# Reshaping a Minibinder Against Hydroxymyristoyl-ACP Dehydratase

Our binder covers an exposed strand edge, the helix beside it, and the loops around them. This surface belongs to hydroxymyristoyl-ACP dehydratase from Geobacteraceae. Every structure and binding outcome here is computed, and none comes from an assay.

Here is the target: MSGCFPQMYLIECIAQLGGIAAIRGEGEGGFLASINTAEFGEVPCVGDILSISARITASFGRLFLLEGEVECEGRMLVRVQLALGVGKL

And our starting minibinder, 71 residues long: NPELIRESVIEIEKPDDVFRAKNIKKEGDKIIPENATLEVKIKDVSPEAIEEFFRALRELGERVYEELKKQ

In silico complex, binder last:
Amino acid sequence: MSGCFPQMYLIECIAQLGGIAAIRGEGEGGFLASINTAEFGEVPCVGDILSISARITASFGRLFLLEGEVECEGRMLVRVQLALGVGKL
Amino acid sequence: NPELIRESVIEIEKPDDVFRAKNIKKEGDKIIPENATLEVKIKDVSPEAIEEFFRALRELGERVYEELKKQ
């Protein structure tokens, strides 16, 4: 029986993808400031290929609002709206 | 498509994972994931594998950033 990928890590995937654009300069990093909305669907397992999507919908200084989703073969696994912050590490 | 469409598909394969990033654009000195997508395969779900999974995601992000700066 294949193991299942924890659903909260799907949100982390979206945060990491969105953070590519938000992290700039030496010593800067992104952090998850909030999970504004989260809708979970099916649970992915070993062997599944995740399609992770993210888009920045607004920015306020060092805070970025993200919308994102993770799908597997067209099936929704998670849909979220996040706030991502950027600061020195 | 205008000059802002010089995004690239960047694929980084690790022994246990395949990573592809698409639709990540550069505007001046900024990289903007307007409709960015990433495909990744789940190979294992042990604590060690999940740690490696996220390490690989971070490396992909750094590689995408570096590759886009070269364009």

The binder pairs a strand with the target's edge, from Gly47 to Ala54, and lays a helix against target Phe5, Tyr9 and Cys13. Changes are always to the binder, and they carry forward only when a candidate beats the running best.

## Candidate 1

We begin with Ile42Val. The isoleucine nestles among target Phe5, Pro44, Cys45, Val46 and Leu50, its backbone hydrogen-bonded to Gly47 and Asp48. When the change is modeled, the complex is essentially unaffected. Valine gives up only Pro44 among these, so a slightly smaller branched side chain seems sufficient.

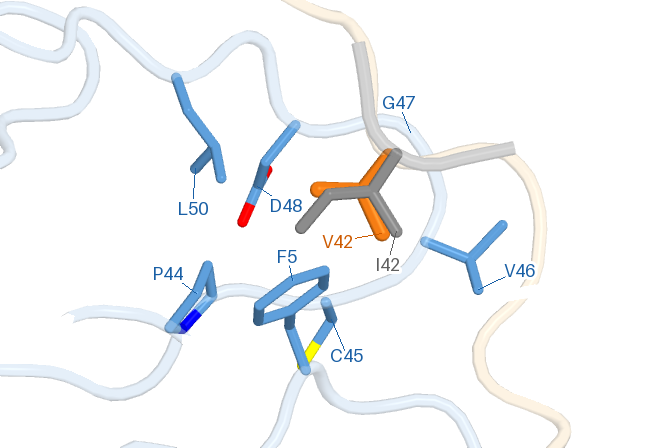
Ile42Val near target Phe5, Pro44 and Leu50, with the old side chain gray, the new orange and the target blue. The close-ups each come from a single predicted structure, whose polar contacts are dashed; the discussion ignores those that don't recur across predictions.

## Candidate 2

Ile42Ala cuts further into the side chain filling that pocket. With it, the complex is predicted to form less readily. No reliable pose emerges, but alanine probably leaves the hydrophobic pocket underfilled.

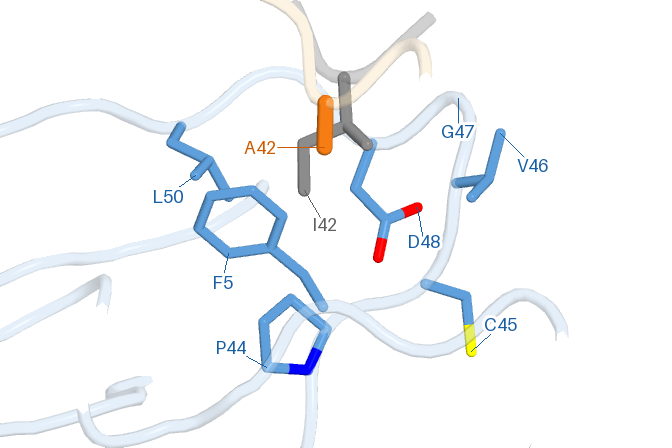
Ile42Ala beside target Phe5, Val46 and Leu50.

## Candidate 3

Now take Ile24Tyr, Leu38Trp, Val40Trp and Phe54Val. Ile24 grazes target Ile20, Leu38 meets target Leu17 and Ile52, Val40 meets target Leu50, and Phe54 covers target Phe5, Tyr9, Glu12 and Cys13.

This variant is expected to be about as able to bind. The tryptophans keep the backbone pairing, and Val54 loses nearly all its packing. New contacts elsewhere, with target Ser53 and Ile56, may compensate.

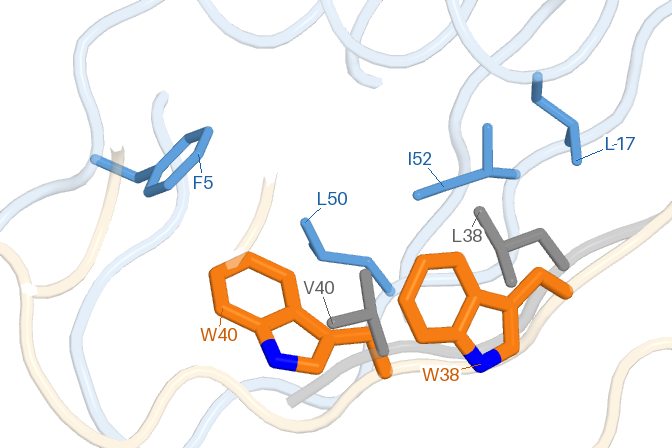
Leu38Trp and Val40Trp near target Leu17, Leu50 and Ile52.

## Candidate 4

Next come Lys30Pro, Glu34Gln, Lys41Gly and Phe53Trp. The first two sites scarcely reach the target, while Lys41 lies on target Gly47 and Ile49, and Phe53 on target Phe5 and Cys13.

Between the running best and this variant, the prediction favors neither. Gly41 loses its packing and Trp53 loses target Cys13, perhaps offset by gains such as Gln34's backbone hydrogen bond to target Ile56.

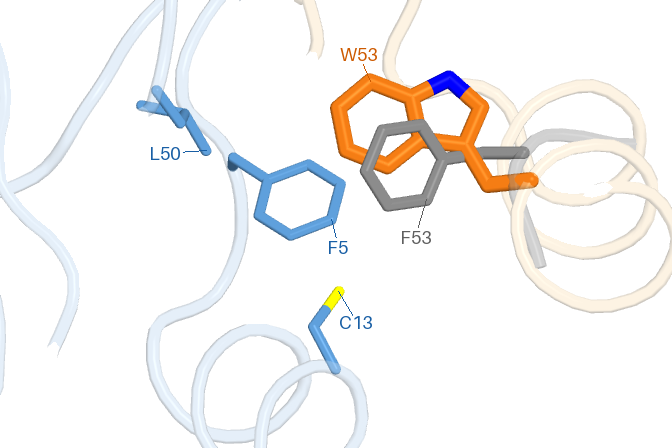
Phe53Trp beside target Phe5, Cys13 and Leu50.

## Candidate 5

Consider Glu34Lys, Val45Ile, Phe53Leu and Tyr65Arg. Val45 rests on target Gly3, Cys4, Phe5 and Val46, and Phe53 on target Phe5 and Cys13; the other two sites touch only lightly.

The variant's affinity is estimated to be lower than the running best's. Without a dependable pose, we cannot say which change is responsible.

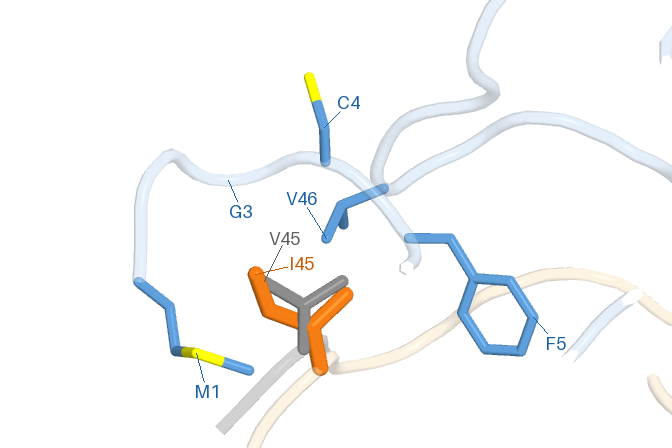
Val45Ile near target Gly3, Cys4, Phe5 and Val46.

## Candidate 6

Phe53Tyr adds a hydroxyl to the ring touching target Phe5 and Cys13. Predicted binding is worse than the running best's. Tyrosine loses target Cys13, but so does tryptophan in candidate 4, so the likelier cost is a polar group in a greasy spot.

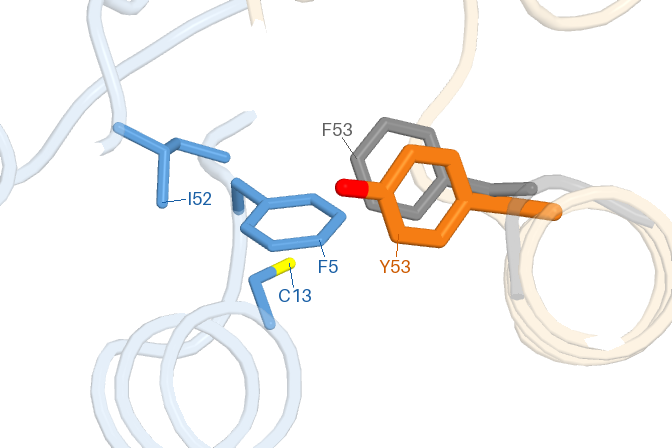
Phe53Tyr beside target Phe5, Cys13 and Ile52.

## Candidate 7

Ile42Tyr returns us to the pocket between target Phe5 and Leu50. In the model, the complex is greatly destabilized. There is no trustworthy pose to inspect, but tyrosine is plausibly too bulky and polar for a site that accepts isoleucine or valine.

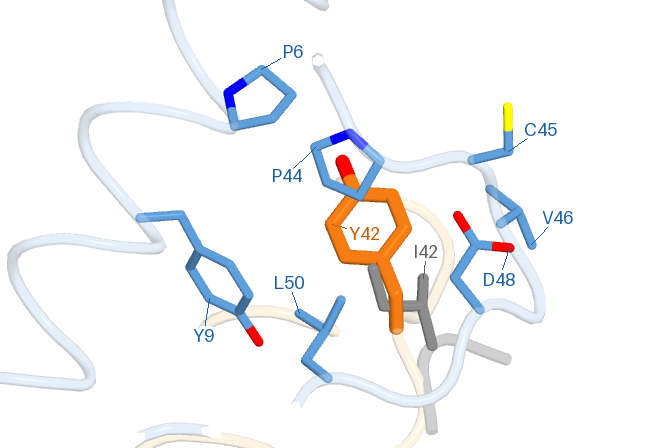
Ile42Tyr near target Pro6, Tyr9, Pro44 and Leu50.

## Candidate 8

Here we have Ile32Tyr and Ala36Val. Ile32 brushes target Ala21, while Ala36 touches target Leu17 and pairs with Ala54.

The complex is predicted to form more readily, and both changes carry forward. Tyr32 lies against target Arg24, Val36 adds target Ala21, and binder Phe19 now meets target Leu17 and Ile20. Fuller coverage of the target helix probably helps, though we cannot credit either change alone.

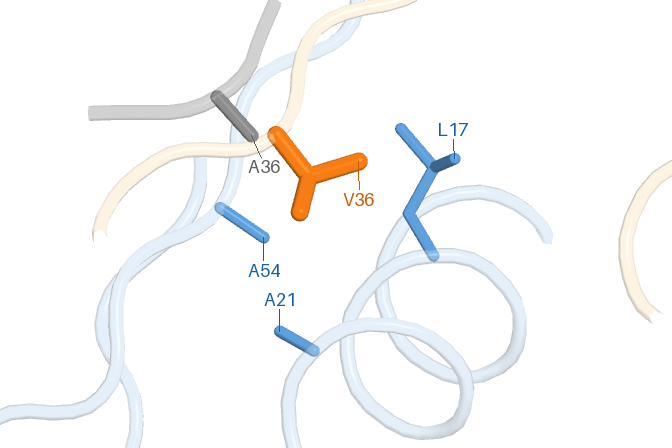
Ala36Val beside target Leu17, Ala21 and Ala54.

## Candidate 9

Val40Lys alters a residue whose only contact is now a backbone hydrogen bond with target Leu50. The change is expected to leave the binder better able to bind, so we keep it. Lysine makes that same bond and nothing more, so the contacts leave the gain unexplained.

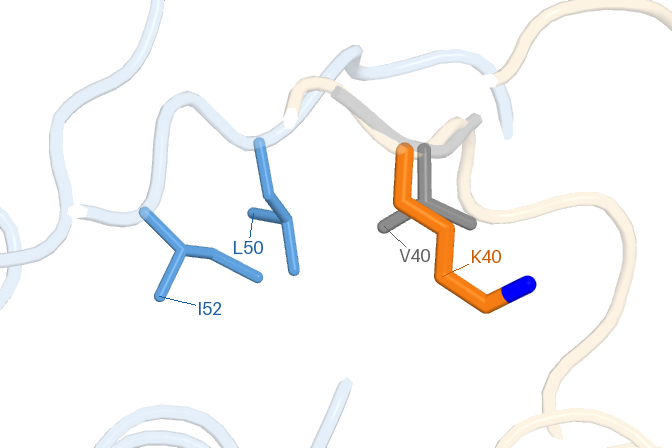
Val40Lys near target Leu50 and Ile52.

## Candidate 10

Tyr32Trp and Ile50Thr replace one residue resting on target Arg24 and another on target Pro6 and Tyr9. Of the two designs, neither is the better predicted binder. Trp32 keeps target Arg24, and Thr50 keeps only target Tyr9, suggesting some latitude at both sites.

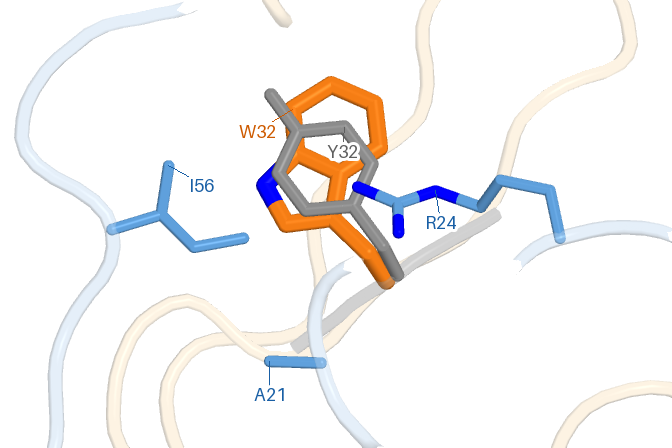
Tyr32Trp beside target Ala21, Arg24 and Ile56.

## Candidate 11

Now take Pro33Asn, Glu34Gln, Leu38Glu and Tyr65Ala. In order, the old residues contact target Ala21, the Ile56 backbone, Leu17 and the Ile52 backbone, and the loop from Arg24 to Glu26.

Affinity is estimated to be far lower than the running best's, and no convincing pose appears. A charge against hydrophobic target Leu17 is one suspect, and the missing tyrosine ring is another.

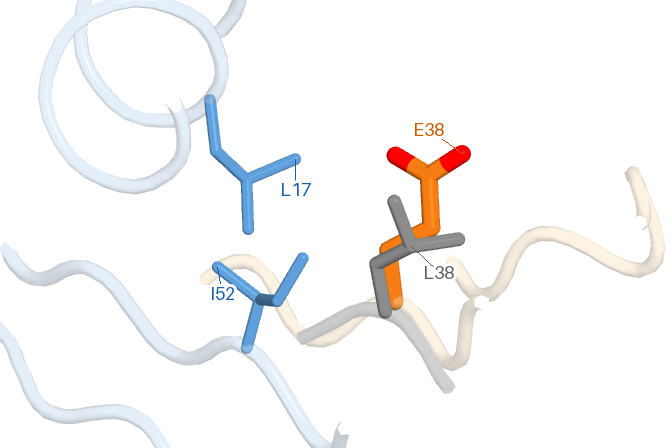
Leu38Glu near target Leu17 and Ile52.

## Candidate 12

This candidate combines Asn35Pro, Lys40Val, Lys43Val and Val45Thr. Asn35 meets target Arg55, Lys40 pairs with target Leu50, Lys43 skims target Val46, and Val45 covers target Gly3 through Phe5 and Val46.

Computed binding is far worse than the running best's. Thr45 loses target Val46, and hydrogen bonds to target Arg24 and Ile56 disappear. Proline may distort the pairing strand, and undoing candidate 9 probably costs something too.

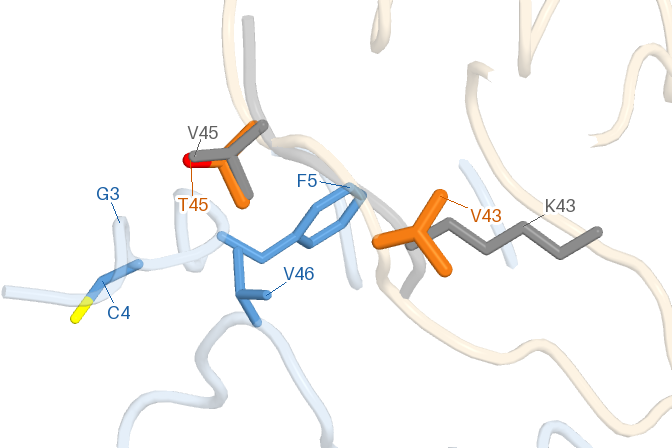
Val45Thr and Lys43Val near target Gly3, Cys4, Phe5 and Val46.

## Candidate 13

Next are Glu13Lys, Asp17Leu, Val45Thr and Arg63Lys. Only Val45 has steady partners, again target Gly3 through Phe5 and Val46.

When these changes are modeled, the complex is stabilized, and all four carry forward. Thr45 keeps the same partners, while the others still make no lasting contact. The binder becomes less negative, but the contacts do not explain the improvement.

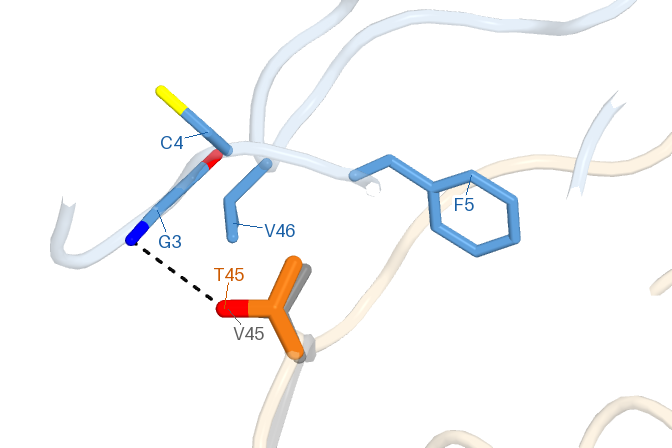
Val45Thr beside target Gly3, Cys4, Phe5 and Val46.

## Candidate 14

Lys41Val replaces the lysine lying across target Gly47 and Ile49. The complex is predicted to form less readily. Valine only grazes target Asp48 and Ile49, so lysine's long hydrocarbon stem may supply useful reach. In candidate 4, accompanying changes could have masked a similar loss from glycine.

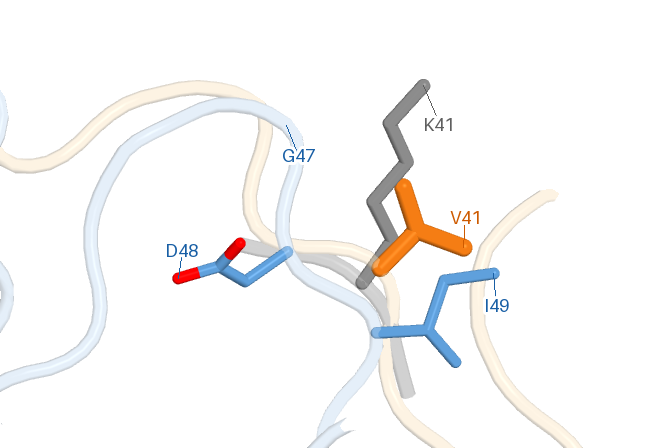
Lys41Val near target Gly47, Asp48 and Ile49.

## Candidate 15

Consider Val36Gln, Ile42Val, Ile50Val and Gly61Leu. Val36 touches target Leu17, Ala21 and Ala54, Ile42 fills its pocket, Ile50 meets target Tyr9, and Gly61 hardly reaches target Ile20.

This variant is expected to be less able to bind. Leu61 gains packing on the target helix, and Gln36 hydrogen-bonds to target Leu17's backbone. However, Gln36 loses packing on both alanines, and Val42 loses target Phe5 and Pro44. Those losses may outweigh the gains.

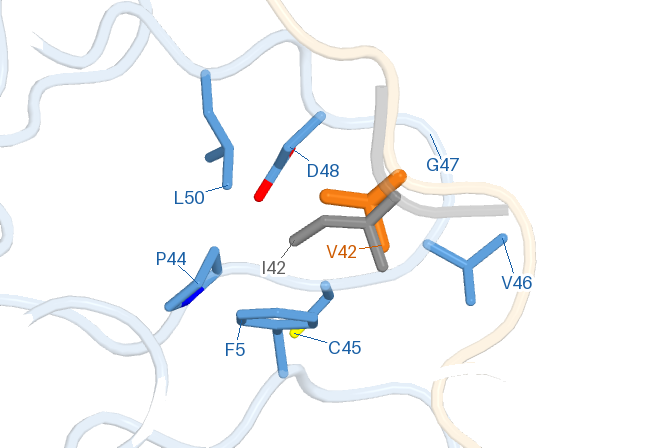
Ile42Val beside target Phe5, Pro44, Val46 and Leu50.

## Candidate 16

Here we have Lys30His, Tyr32Phe, Glu39Leu and Phe53Ile. Lys30 and Glu39 make glancing contacts, Tyr32 rests on target Arg24, and Phe53 on target Phe5 and Cys13.

Of the two designs, the better predicted binder is the running best. His30 engages target Ile23 and Arg24, and Leu39 meets target Ser51. But Phe32 shifts to target Ile56 and Ile53 loses target Cys13, and either could contribute to the decline.

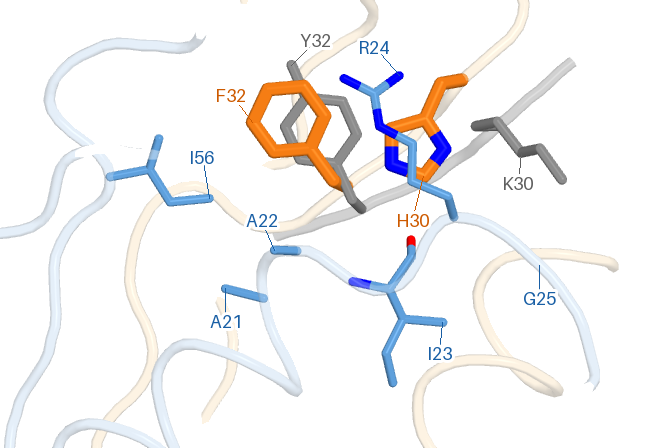
Lys30His and Tyr32Phe near target Ile23, Arg24 and Ile56.

## What this target wants

The overall best is candidate 13, predicted to bind far better than the start. It carries Glu13Lys, Asp17Leu, Ile32Tyr, Ala36Val, Val40Lys, Val45Thr and Arg63Lys.

Its sequence: NPELIRESVIEIKKPDLVFRAKNIKKEGDKIYPENVTLEKKIKDTSPEAIEEFFRALRELGEKVYEELKKQ

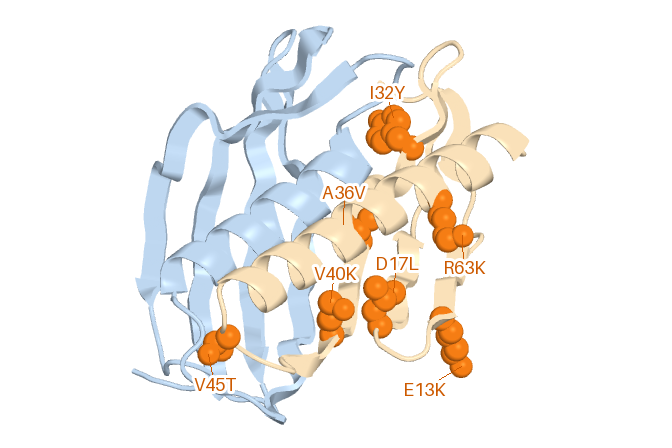
The final complex, with the target pale blue, the binder pale orange and the changed side chains as orange spheres.

The predictions favor a binder strand paired with the target's edge through positions 34, 36, 38, 40 and 42. Along it, they favor a branched hydrophobic residue at 42, a hydrophobic one at 38, an aromatic at 32 together with valine at 36, and lysines at 40 and 41. Beyond the strand, binder position 45 takes valine or threonine, while binder Phe19 and Phe53 cover the target helix. Binder Phe54 touches broadly but appears replaceable.

They argue against alanine or tyrosine at 42, tyrosine at 53 and valine at 41. More tentatively, since these changes come in groups, they discourage proline at 35, glutamine at 36 and glutamate at 38.